# Side-chain choices in a minibinder against a Bacteroidota four-helix bundle

The target, a four-helix bundle protein from Bacteroidota, presents a mostly helical surface where aromatic side chains lie among acidic and basic ones. A binder has to cover the nonpolar patches without stranding the neighboring charges away from water or a partner. All structures and binding outcomes here come from prediction, and none has been measured.

Target sequence: MDKFELQARTMQFHVNVIKLCGHFPKNAAGFETAKQLIRAAGSVGANYRAACRGKSKADFIYKIEVVLEEADESLYWLQATKAAELVQNEKLDPLINEANELVSIFNATDISAKRNRNK

Starting binder sequence: MTNEEKLKIVFAAYKKVADSDPDGLEVSDETYESLKELAKEYRKLKKEVIAEKLAKIKKLGNQ

Here is the predicted structure of the unmutated complex.
Amino acid sequence: MDKFELQARTMQFHVNVIKLCGHFPKNAAGFETAKQLIRAAGSVGANYRAACRGKSKADFIYKIEVVLEEADESLYWLQATKAAELVQNEKLDPLINEANELVSIFNATDISAKRNRNK
Amino acid sequence: MTNEEKLKIVFAAYKKVADSDPDGLEVSDETYESLKELAKEYRKLKKEVIAEKLAKIKKLGNQ
């Protein structure tokens, strides 16, 4: 259940990032930033789903580390979007907050997986 | 060798170590220590790659 809810939440995050990027300026900086952000945001959910299907604790730990790094990269590009003022859209700050929450969730998941590695 | 190429190599090694534990139900101390070291290198290279991508974006914005 909690795995299902988090998979759905990461899918919604990816969708919301795609929608936000539709408002980016149609220039090279806007296109490249959107490309990096959408890739990172999609990788969060894709790798979390793969972690949930993994057969071993070592595989789960490895994939959760990747998920955490992709969530942090998503946060980075969203913060860069704000700092560079690439968009004037009310959805930017909520997405930064969601990325921060996902980083916290996956950091806690990583700590828990490492603590339980031999149980 | 570029930092992106290094990152791919570290990622492949990370996956290989993660796949190597014979039981899969436990993580040996040796495997866990290897995962920790590879995770540190992965994070370091990731930050360097992101910085390079940002520098590229800044150059594009000046065109």

The 63-residue binder meets the target with two helices and the loop between them. Each round compares a variant with the parent, the best design up to that point.

## Round 1: A18M

Binder A18, in helix 1, rests against target Y62. With methionine here, computed binding goes down sharply. The variant cannot be placed reliably on the target, and the likely cause is a long side chain in a space suited to a methyl group.

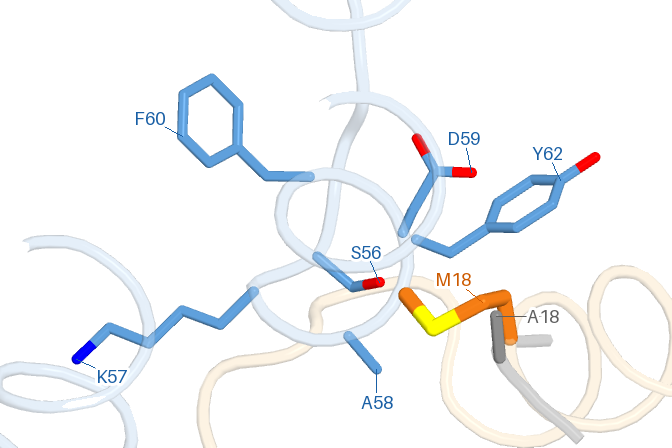
A18M is overlaid on the parent's pose, with the old side chain gray, the new one orange and target residues, including A58, D59 and Y62, blue. Here and below, any dashes link polar atoms that lie close in one sampled model; the discussion ignores those that don't recur across predictions.

## Round 2: K46N

In helix 2, binder K46 forms salt bridges with target E70 and E73, close to the like charge of target R39. Changing it to asparagine is predicted to destabilize the complex greatly. No dependable pose emerges, probably because a short, neutral amide cannot replace those bridges.

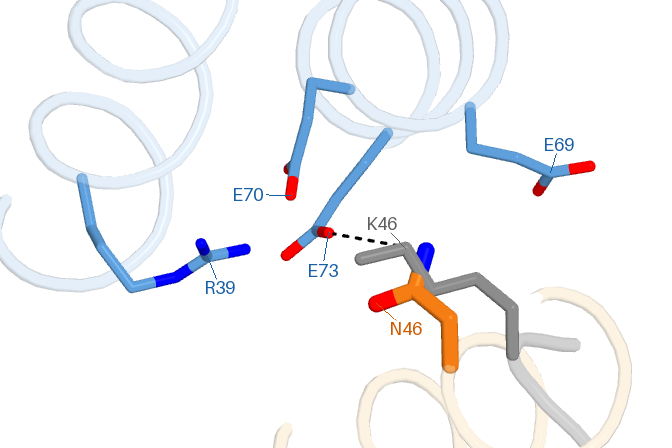
K46N is shown with target R39, E69, E70 and E73.

## Round 3: A18Y

Tyrosine now replaces binder A18, the helix 1 alanine touching target Y62. The variant is a far poorer predicted binder, and its placement is uncertain. Stacking one ring on another is chemically plausible, but this result and A18M together suggest too little room.

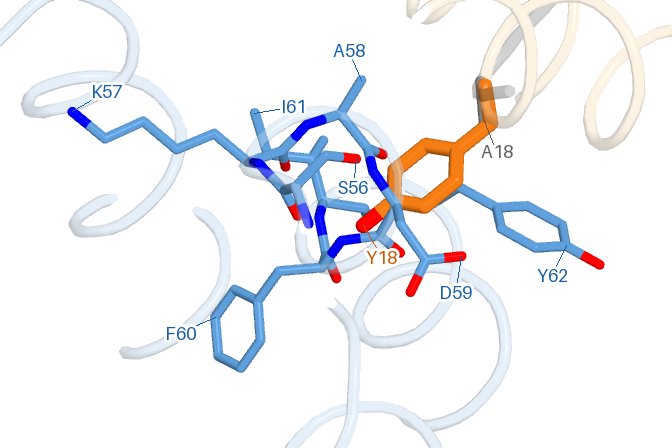
A18Y is laid onto the parent's pose beside target A58, D59, I61 and Y62.

## Round 4: R43L

Binder R43, on helix 2, makes a salt bridge with target E65 and lies against target E69. Leucine sends computed binding down steeply, leaving no trustworthy pose. A hydrocarbon side chain presumably offers these carboxylates nothing in return for the water it displaces.

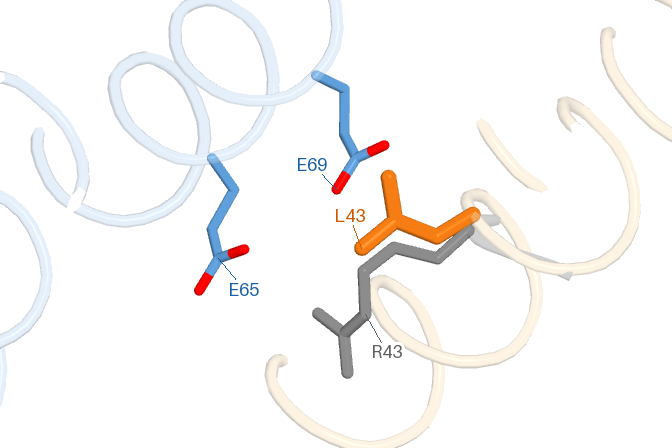
R43L is superimposed on the parent's pose near target E65 and E69.

## Round 5: G24D

Binder G24 lies in the loop, its backbone hydrogen-bonded to that of target K57. Aspartate here is predicted to stabilize the complex greatly, and this variant becomes the parent.

D24 only grazes target K55, S56 and K57, and the backbone bond to K57 passes to binder D23. Farther away, binder A39 meets target E65, and binder R43 comes near the like charge of target K114. With so little direct contact from D24, the benefit may come from replacing a flexible glycine and restricting the loop's shape.

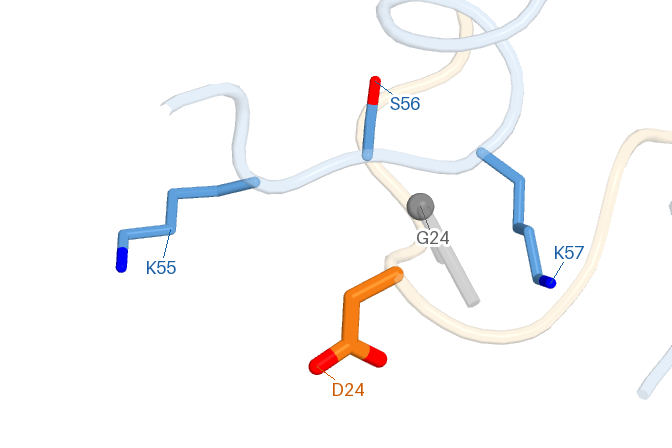
G24D appears beside target K55, S56 and K57.

## Round 6: D24G and R43N

Binder D24, which skims target K55 through K57, reverts to glycine, while asparagine replaces binder R43, the partner of target E65 and E69. The result is a much poorer predicted binder with no reliable placement. Undoing the loop mutation and removing a salt bridge could both contribute, and this round cannot separate them.

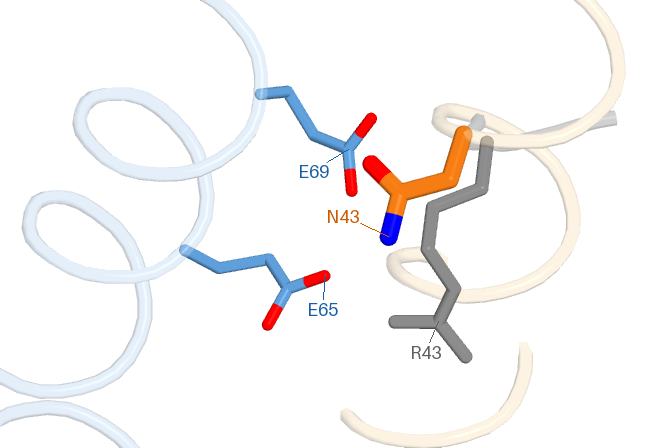
R43N is laid onto the parent's pose with target E65 and E69.

## Round 7: F11L

Binder F11, in helix 1, packs against target Y62 and V66. Computed binding goes up with leucine, so F11L joins G24D in the parent. L11 makes only light contact with those residues, while binder Y42 now reaches target V66. The smaller side chain may let its neighbors settle more comfortably on the target.

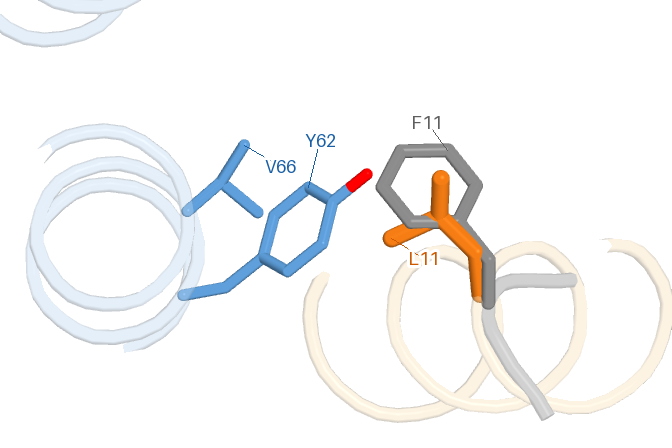
F11L is shown with target Y62 and V66.

## Round 8: I57N

Toward the end of helix 2, binder I57 nestles among target A29, E32, T33 and W77. Asparagine is predicted to destabilize the complex severely, and no convincing pose remains. A polar amide is probably a poor substitute for the hydrocarbon that covers this patch.

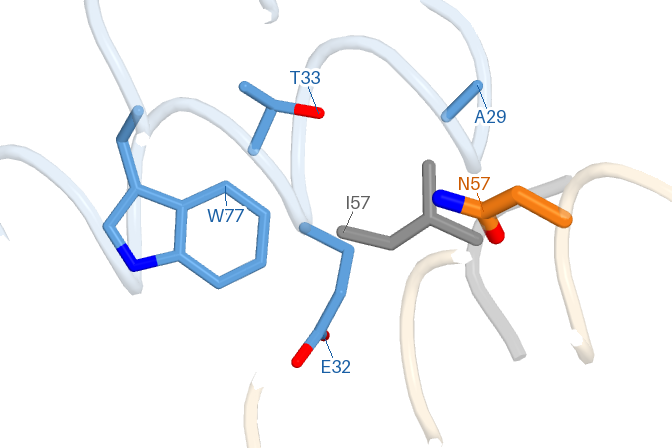
I57N is overlaid on the parent's pose among target A29, E32, T33 and W77.

## Round 9: Y32I

Binder Y32, early in helix 2, lies against target K114 and R117. Isoleucine makes a poorer predicted binder.

I32 keeps target K114 but loses R117, and binder V27 loses its packing and backbone bond with target R117, along with its hydrogen bond to target N118. New contacts from binder L35 to target I61 and binder L60 to target E32 do not compensate. The tyrosine ring likely holds the target's terminal segment where the binder loop can engage it.

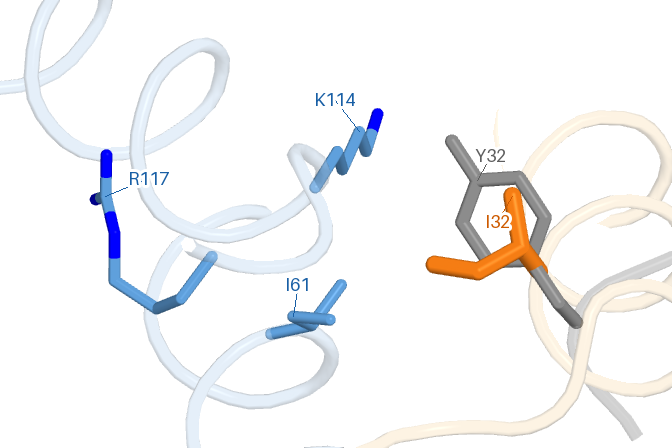
Y32I is drawn with target I61, K114 and R117.

## Round 10: I57M

Methionine replaces binder I57 in its contacts with target A29, E32, T33 and W77. Computed binding goes down a long way. M57 keeps the other partners but misses target A29, and binder L54 no longer touches target W77. Nonpolar character alone seems insufficient here, and isoleucine's compact, branched shape probably matters too.

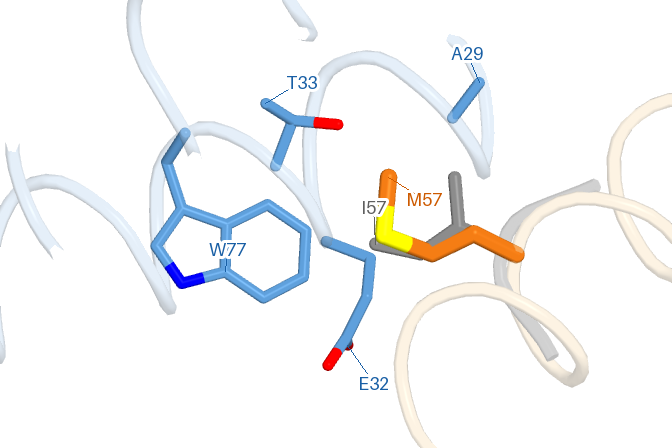
I57M appears among target A29, E32, T33 and W77.

## Round 11: R43N and L60I

Both mutations lie in helix 2, where binder R43 pairs with target E65 and touches E69, and binder L60 rests on target A28. Together they are predicted to destabilize the complex greatly, and the pose is uncertain. The lost salt bridge is a reasonable suspect given R43L, but L60I is never tested alone and may share the cost.

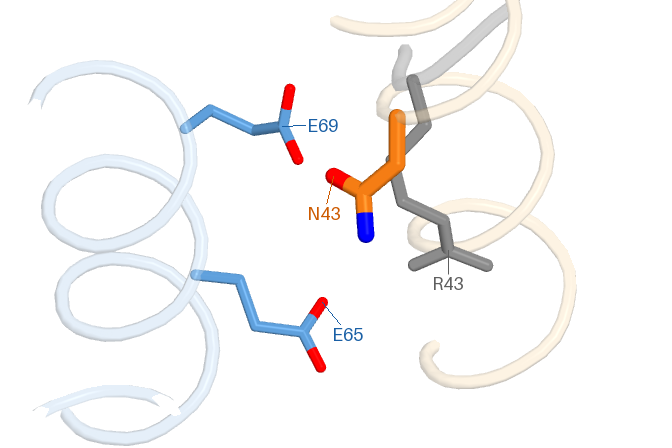
R43N is shown beside target E65 and E69.

## Round 12: K46Y

Tyrosine takes the place of binder K46, which bridges target E70 and E73. This is a far poorer predicted binder, without a credible bound arrangement. Tyrosine has more reach than asparagine but is also neutral, which points to positive charge as the missing feature.

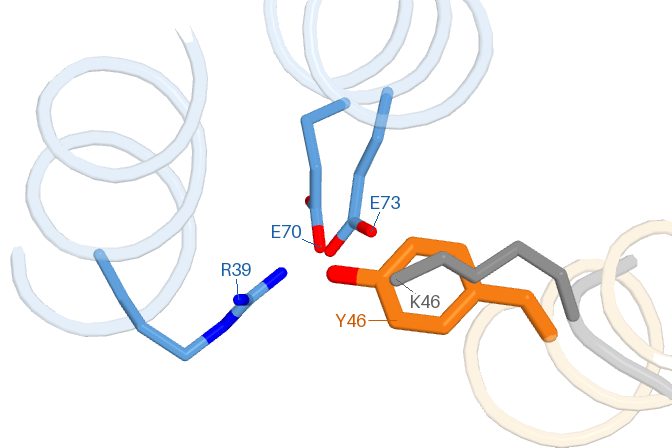
K46Y is superimposed on the parent's pose near target R39, E70 and E73.

## Round 13: Y14F and I50Q

Binder Y14 in helix 1 contacts target Y62 and E65, and binder I50 in helix 2 contacts target E73 and Y76. With phenylalanine and glutamine in their respective places, computed binding is essentially unchanged, and the parent stays.

Both new residues keep the old partners. Q50 adds a hydrogen bond involving the backbone with target Y76, while binder I57 loses target T33. The hydroxyl of Y14 looks dispensable, although opposing effects could be canceling.

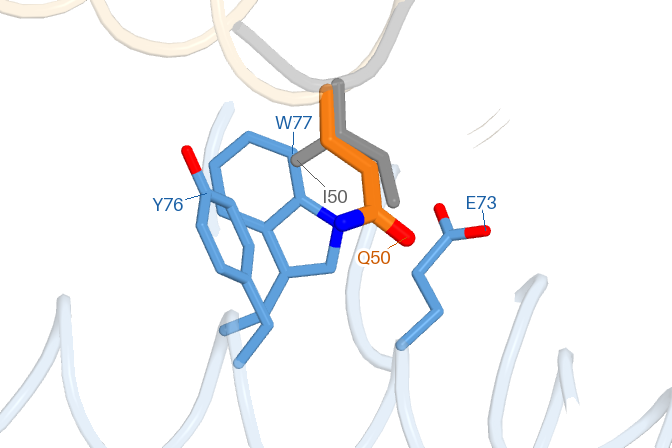
I50Q is drawn with target E73, Y76 and W77.

## Round 14: Y14A and A39F

Binder Y14, against target Y62 and E65, shrinks to alanine, while binder A39 on helix 2, against target E65, grows to phenylalanine. The pair is predicted to stabilize the complex, and both mutations pass into the parent.

A14 still touches target Y62, and F39 spans target Y62, E65 and V66. Binder L35 loses target A58, binder Y42 loses target V66, and binder R43 is no longer near the like charge of target K114. Removing a ring from one helix may make room for a better placed ring on the other, but neither mutation can be credited alone.

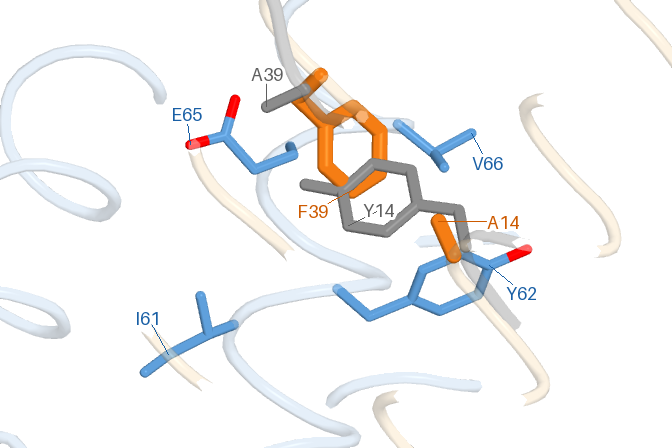
A39F and Y14A are shown with target I61, Y62, E65 and V66.

## Round 15: I50Q

Glutamine again replaces binder I50 against target E73 and Y76, this time as the only mutation. The variant is about as good a predicted binder as the parent and is not kept. Q50 retains the packing and adds the backbone hydrogen bond with target Y76, while binder K46 gains packing against target E69 and E73. The cost of partly burying an amide may offset these contacts.

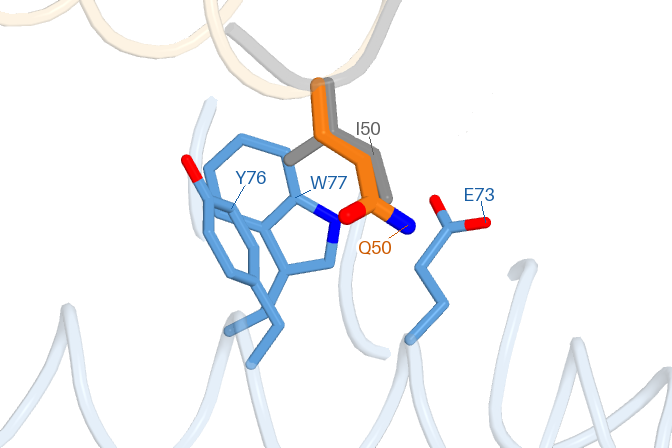
I50Q appears beside target E73, Y76 and W77.

## Round 16: K46L and I57M

Leucine replaces binder K46, the partner of target E70 and E73, and methionine replaces binder I57 in the patch around target T33 and W77. Computed binding goes down drastically, with no pose reliable enough to interpret. I57M is costly by itself, and removing the lysine's charge probably adds to the damage.

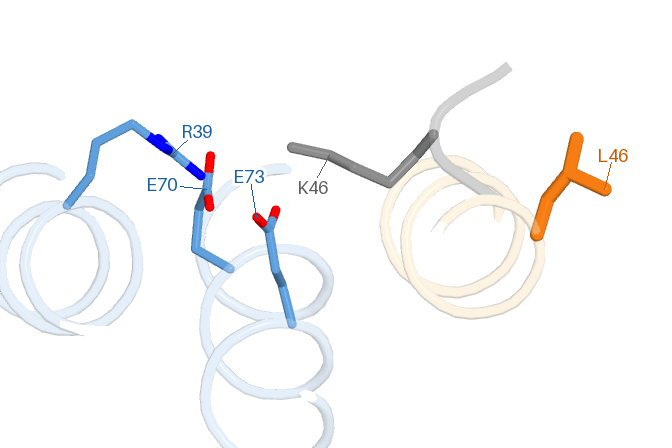
K46L is laid onto the parent's pose with target R39, E70 and E73.

## Round 17: D24A

Binder D24, in the loop, brushes target K55, S56 and K57. Alanine is predicted to leave the stability of the complex about the same, so the parent keeps aspartate. A24 touches those residues just as lightly, and binder D29 gains a salt bridge with target R117. This suggests that the gain from G24D owes more to removing glycine than to adding negative charge.

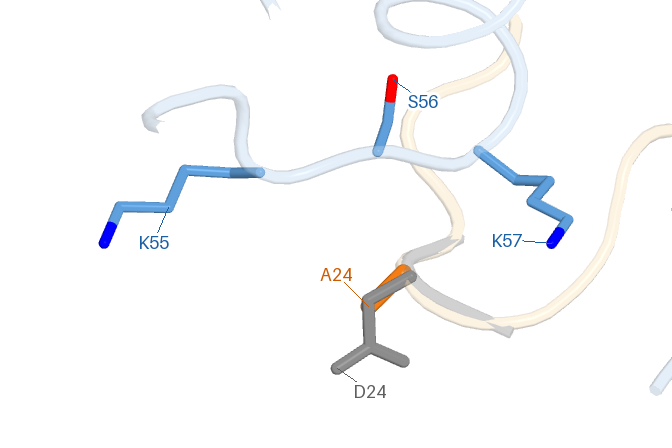
D24A is shown near target K55, S56 and K57.

## The best design and what the target wants

The best of the series is the round 14 variant, which carries F11L, Y14A, G24D and A39F. It is a far better predicted binder than the starting design, and its interface is modelled with confidence.

Final binder sequence: MTNEEKLKIVLAAAKKVADSDPDDLEVSDETYESLKELFKEYRKLKKEVIAEKLAKIKKLGNQ

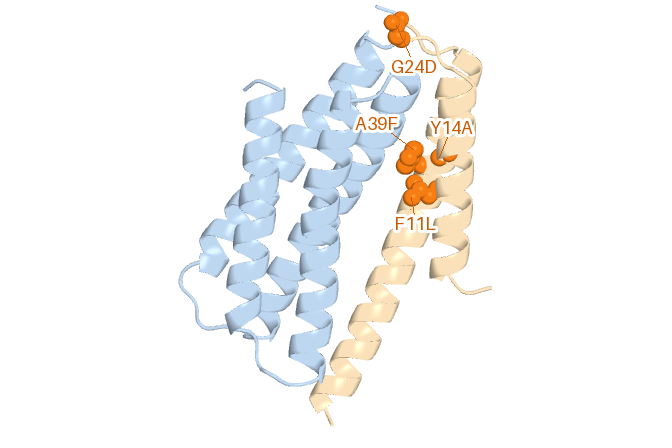
The whole final complex is shown with the target pale blue, the binder pale orange and the side chains that differ from the start as orange spheres.

The predictions favor long, positive side chains facing the target's acidic stretch: binder R43 for target E65, and binder K46 for target E70 and E73. Every variant that neutralizes either position fares far worse. They also favor branched, nonpolar isoleucine at binder position 57, against target A29, T33 and W77, where both asparagine and methionine are costly. At binder position 32, tyrosine is preferred to isoleucine for contact with target K114 and R117.

Around target Y62 and V66, the placement of bulk appears to matter. The favored binder has leucine at 11, alanine at 18, and phenylalanine at 39 together with alanine at 14. There is more latitude at binder position 50, which accepts isoleucine or glutamine, and at 24, which accepts aspartate or alanine.

The predictions argue against glycine at binder position 24, large side chains at 18, and loss of charge at 43 or 46. They also caution against judging a mutation by its added contacts, since an extra hydrogen bond or salt bridge can leave computed binding where it was.